# A Nanobody on the Helices of Mediator Subunit 31

The surface covered by this nanobody is mostly helical, a patchwork of aromatic rings, leucines and polar side chains. It belongs to Mediator of RNA polymerase II transcription subunit 31, from amniotes. Nothing here has been assayed: all structures and effects on binding are computed predictions.

Target sequence: MAAAVAMETDDAGNRLRFQLELEFVQCLANPNYLNFLAQRGYFKDKAFVNYLKYLLYWKDPEYAKYLKYPQCLHMLELLQYEHFRKELVNAQCAKFIDEQQILHWQHYSRKRMRLQQALAEQQQQNNTSGK

Starting nanobody: EVQLVESGGGLVQPGGSLRLSCTASGMDDRVSAMGWYRQAPGNQRELAATIIVPGLTGYADSVKGRFTISRDKNTVYLQMNSLKPEDTAVYYCHLQIIYGPRRYENYWGQGTQVTVSS

Residues are numbered sequentially along each chain, not by an antibody scheme. Each mutant is made from the baseline, the best design so far, and compared with it. Mutations always belong to the binder.

## The CDR2 and CDR1 loops

Predicted effect on affinity, L56F: beneficial. In CDR2, leucine lies against the target's L20, F24 and Y51. Phenylalanine keeps F24 and exchanges the others for E23, C27 and Y33, while binder V53 also reaches F24. A broad, flat ring probably suits this partly aromatic patch. The mutant becomes the baseline.

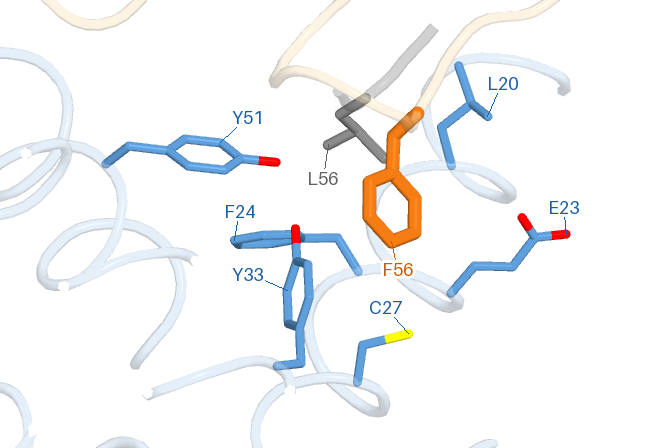
L56F, with the old side chain gray, the new one orange, and target residues including F24, C27 and Y33 blue. Each close-up shows one of several predicted models, with close polar atoms joined by dashes; some don't hold up in repeat predictions, and the text doesn't count them.

Computationally, the binder carrying D29Q binds less favorably than the baseline. Either CDR1 residue rests against target K46 and makes a backbone hydrogen bond to N50, though framework W108 loses target M7. Removing a negative charge beside a lysine may explain the cost. D29 stays.

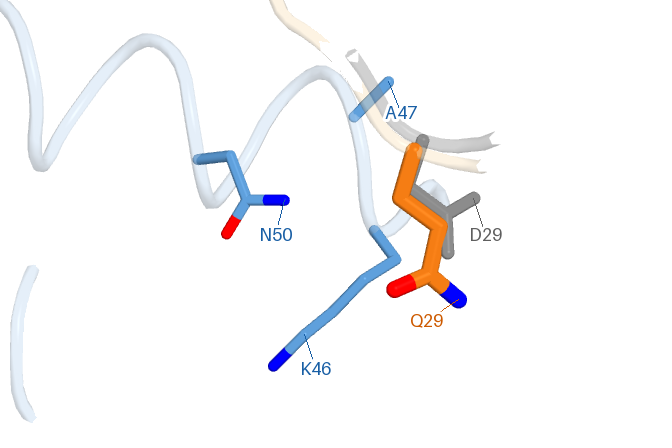
D29Q beside target K46, A47 and N50.

For binding to the target, F56I is predicted to be harmful. Isoleucine touches target L20 and F24 but gives up E23, C27 and Y33. Hydrophobicity alone apparently cannot replace the ring's reach, and F56 is kept.

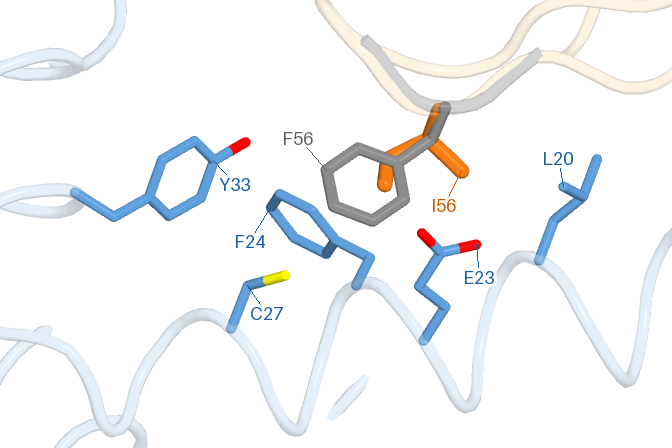
F56I among target L20, E23, F24, C27 and Y33.

Expected effect on affinity, D29F with F56I: strongly detrimental. F29 preserves the contacts with target K46 and N50, while I56 again retreats to L20 and F24. Because the pair fares worse than F56I alone, D29F seems to add a penalty, perhaps through the lost charge. Neither is retained.

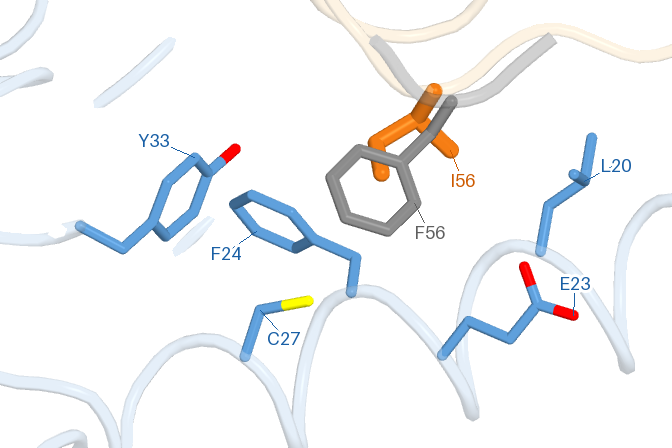
The F56I site of the double mutant, with target L20, F24 and Y33.

Computationally, the binder carrying I52Y binds far less favorably than the baseline. In CDR2, isoleucine contacts target L20 and Y51. The tyrosine mutant cannot be placed reliably, so its contacts are unknown and crowding by the larger ring is only a conjecture. The mutation is dropped.

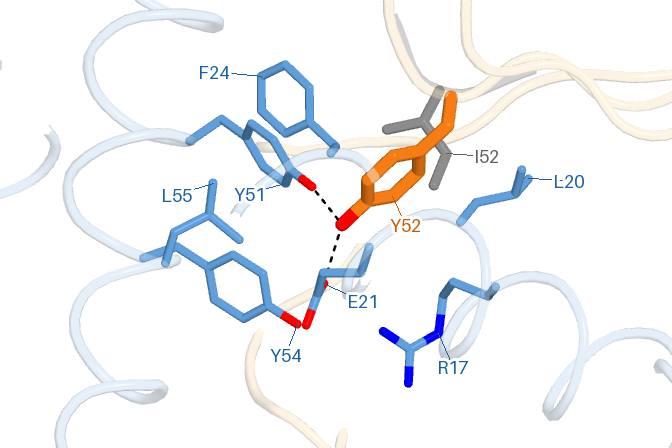
I52Y near target L20, E21, F24 and Y51.

For binding, P54M is modelled as harmful. This CDR2 proline touches target Y42, and methionine extends to F24 and F48 as well. Binder I98 gains target R17, but binder I52 loses Y51. The long side chain may displace its own loop, offsetting the added contact. The baseline stands.

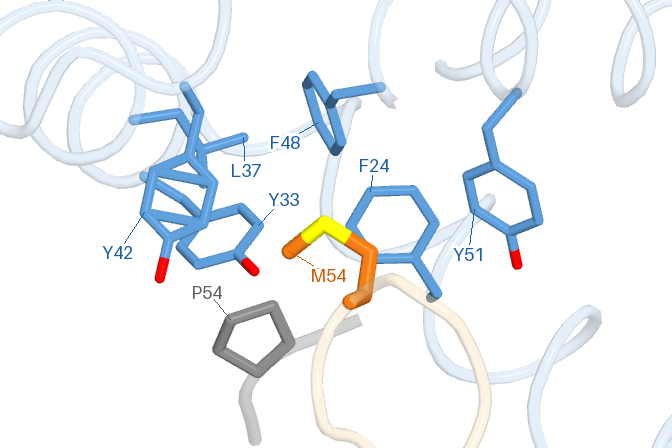
P54M facing target F24, Y42 and F48.

## CDR3 and the target's N-terminus

Effect on affinity, N106S: essentially none expected. Asparagine in CDR3 hydrogen-bonds to the backbone of target M7, whereas serine finds no lasting partner. The pose shifts: binder H94 and W108 leave target T9 and M7, binder I52 trades Y51 for E21, and binder I98 and Y104 gain R17 and N14. Losses and gains may cancel. N106 stays.

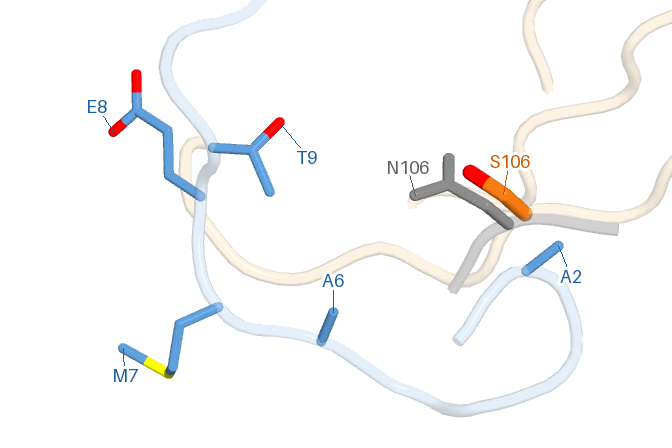
N106S alongside target M7, E8 and T9.

## CDR2 and its neighbors on the helical face

Computationally, the binder carrying P54G and F56L binds unfavorably compared with the baseline. Where proline met target Y42, glycine only grazes Y42 and F48, and L56 holds just L20 and F24. Binder V53 slips from target F24 to A47. Thinner packing or a looser loop could be responsible, but the mutations' shares cannot be separated. Both are discarded.

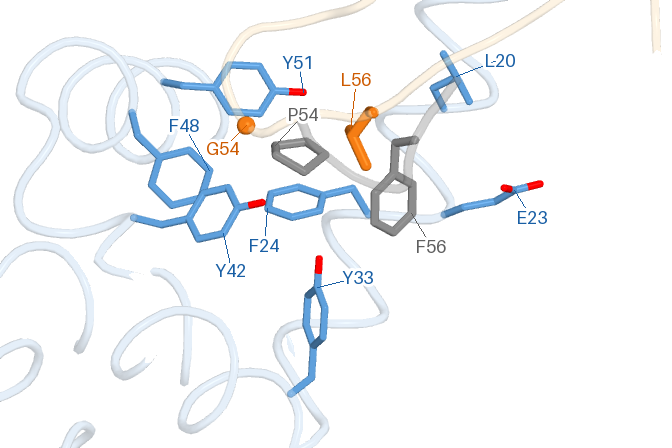
P54G and F56L with target L20, F24, Y42 and F48.

For binding to the target, I52T is predicted to be beneficial. Threonine keeps target L20 and releases Y51. Its neighbors rearrange: binder P54 moves from target Y42 to F24 and Y51, binder F56 gains L20, and binder V53 leaves F24. A smaller residue plausibly lets the loop settle more snugly. T52 joins the baseline.

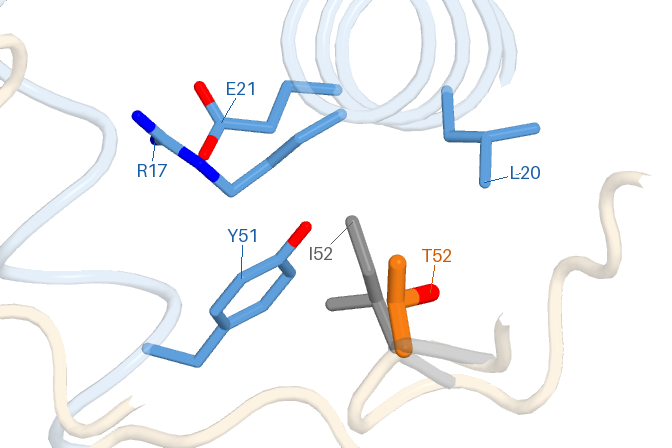
I52T beside target R17, L20, E21 and Y51.

Predicted effect on affinity, F56L with R103S: detrimental. Leucine keeps target L20 and F24 but loses E23 and C27, and binder T52 parts from L20. Position 103 in CDR3 has no persistent target partner in either form. Suspicion therefore falls on the missing ring, although this mutant does not isolate it. Neither is kept.

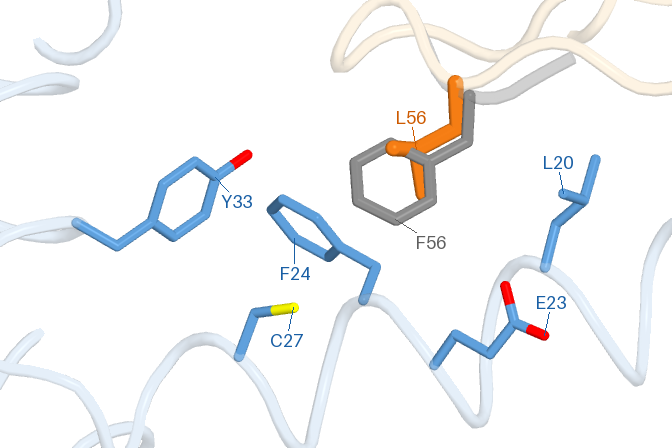
The F56L site with target L20, E23, F24 and C27.

Computationally, the binder carrying A33L and P54A binds more favorably than the baseline. In CDR1, leucine reaches target R17, where alanine had no stable contact. A54 retains proline's partners, target F24 and Y51, and adds F48. Leucine may cover the arginine's hydrocarbon stem while a methyl group fits among the rings, but neither can be credited alone. Both are carried forward.

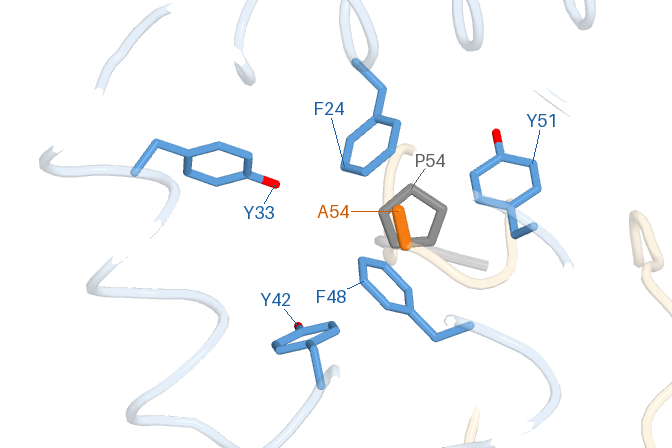
The P54A site among target F24, F48 and Y51.

For binding, T52L is expected to be very harmful. Leucine adds target E21 and Y51 to threonine's contact with L20, and binder V53 gains F24. However, binder A54 shifts from target F24 to Y42, and binder V31 and L47 lose Y54 and L16. Bulk here seems to unseat other parts of the interface, so T52 remains.

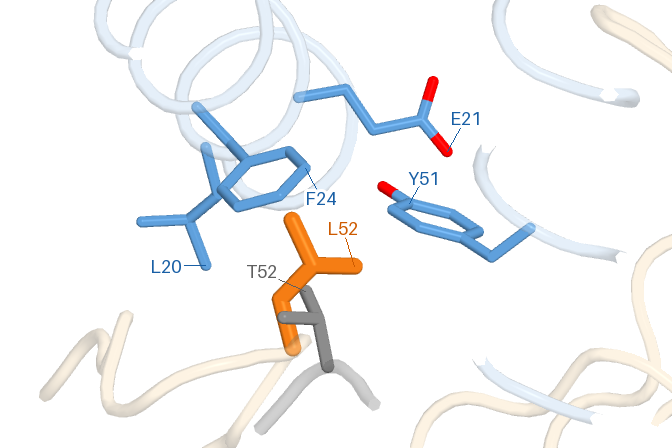
T52L against target L20, E21, F24 and Y51.

Effect on affinity, V53I: little or none expected. Isoleucine keeps target F48 and Y51 and adds A47, while binder A54 loses Y51. The extra carbon appears to be an even trade, and valine is retained.

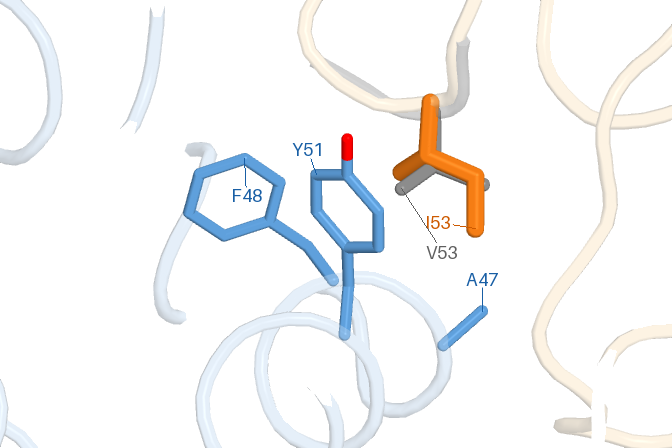
V53I next to target A47, F48 and Y51.

Computationally, the binder carrying V31E binds much less favorably than the baseline. Both CDR1 side chains lie against target N50, Y51 and Y54, so the likely cost is stripping water from a carboxylate with no positive partner. Binder P101 also loses its backbone hydrogen bond to target R17. New contacts with target A2, A4 and R17 evidently do not compensate. V31 stays.

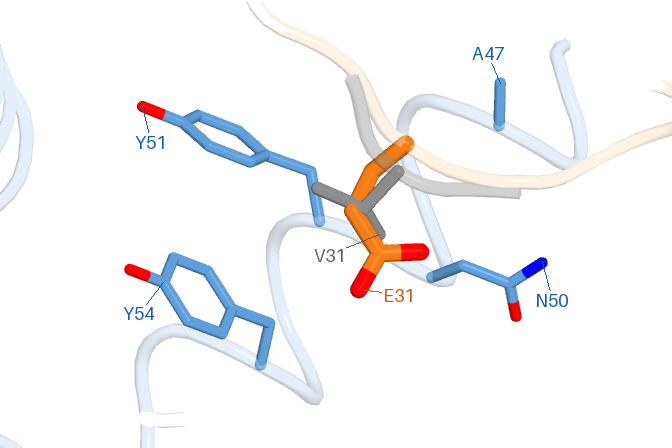
V31E among target N50, Y51 and Y54.

For binding to the target, A54V is predicted to be severely harmful. Valine meets the same target rings as alanine, F24, F48 and Y51. Binder V53 loses F48, while binder Y104 gains target R17. These modest changes hardly explain so large a penalty, though branching close to the backbone may strain the loop. Alanine is kept.

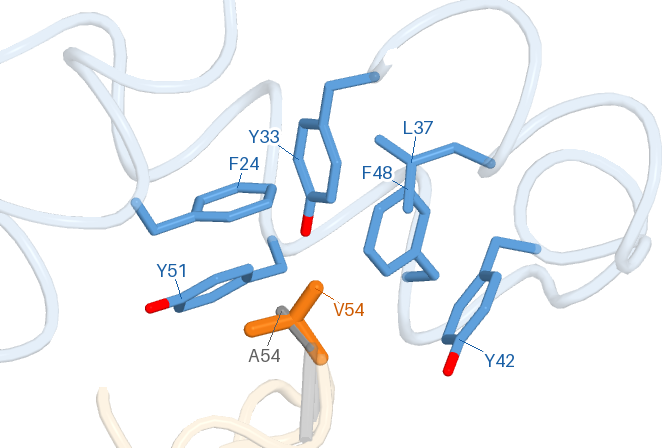
A54V with target F24, Y42, F48 and Y51.

## CDR3 and CDR2 along the target's tyrosines

Effect on affinity, G100Y: no appreciable change expected. Glycine in CDR3 only brushes target R17 and Y54. Tyrosine leans on target K53, and binder R102 gains Y57 and Y63. In exchange, binder V31 and A54 lose target Y54 and Y51, and binder P101 loses its hydrogen bond to R17. Contact seems merely redistributed, and the baseline stands.

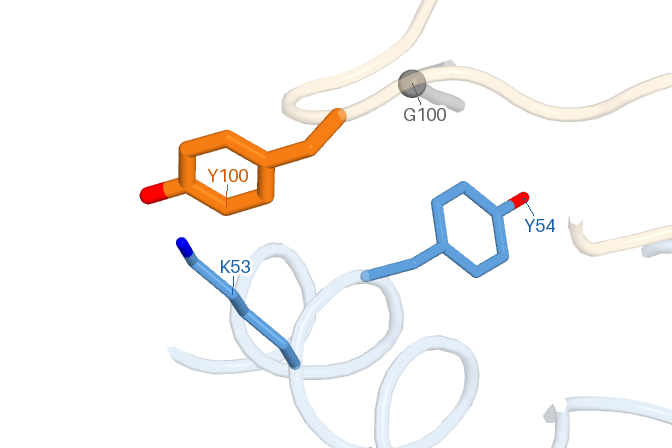
G100Y near target K53 and Y54, with the old binder laid onto the new pose.

Computationally, the binder carrying V53F and F56L binds far less favorably than the baseline. F53 keeps target F48 but trades Y51 for A47, and L56 lacks the ring's contacts with L20 and C27. Binder V31, A54 and P101 also lose contacts, despite new hydrogen bonds from CDR3 to target R17 and Y63. A ring at 53 apparently cannot replace one at 56. Neither mutation is adopted.

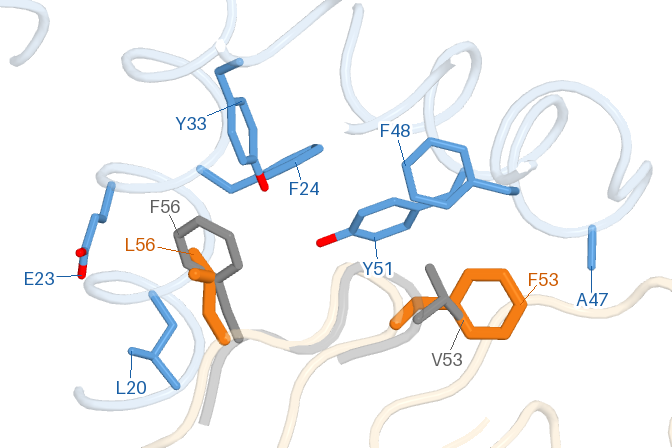
V53F and F56L with target F24, A47, F48 and Y51.

For binding, I98E with R102N is modelled as inconsequential. E98 keeps target Y54, loses R17 and approaches the like-charged E21. N102 gives up the salt bridge to target E62 and scarcely reaches Y63, and binder P101 loses its hydrogen bond. Binder Y104 may compensate by settling against target R17 and Y54 and hydrogen-bonding to the latter. The baseline is unchanged.

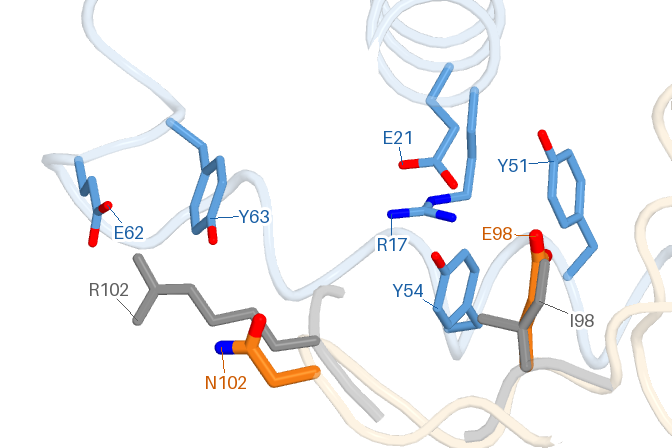
I98E and R102N with target R17, E21, Y54, E62 and Y63.

## The interface as a whole

The best design carries A33L, I52T, P54A and L56F. It is predicted to bind far better than the starting nanobody, and its interface is modelled with confidence.

Final sequence: EVQLVESGGGLVQPGGSLRLSCTASGMDDRVSLMGWYRQAPGNQRELAATITVAGFTGYADSVKGRFTISRDKNTVYLQMNSLKPEDTAVYYCHLQIIYGPRRYENYWGQGTQVTVSS

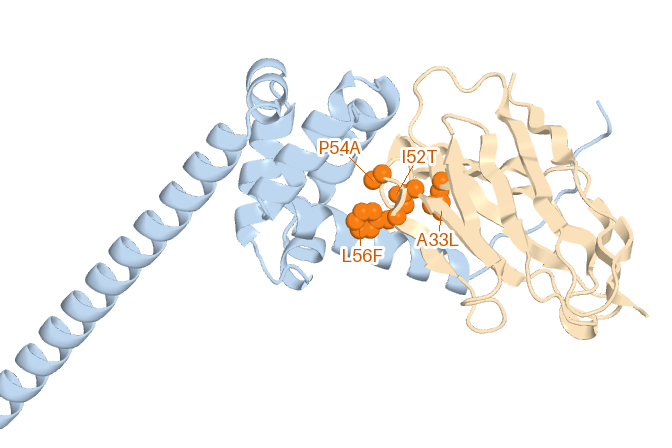
The final complex, target pale blue and binder pale orange, with side chains that differ from the start as orange spheres.

The predictions favor a compact CDR2 against the target's L20, F24, F48 and Y51. In the binder, that means a small threonine at 52, valine or isoleucine at 53, alanine at 54, and phenylalanine at 56 reaching target E23 and C27. In CDR1 they favor aspartate at 29 beside target K46 and a nonpolar valine at 31. Leucine at 33, against target R17, is supported only together with A54.

Framework L47 and CDR2 T50 cover target L16, while CDR3 engages target R17, Y54, Y57, E62 and Y63 and appears more tolerant of substitution. The changes to avoid, according to the predictions, are bulk at 52, long or branched side chains at 54, a negative charge at 31 and an aliphatic residue at 56. On this surface, extra contact by one side chain seems worth little if it unseats its neighbors.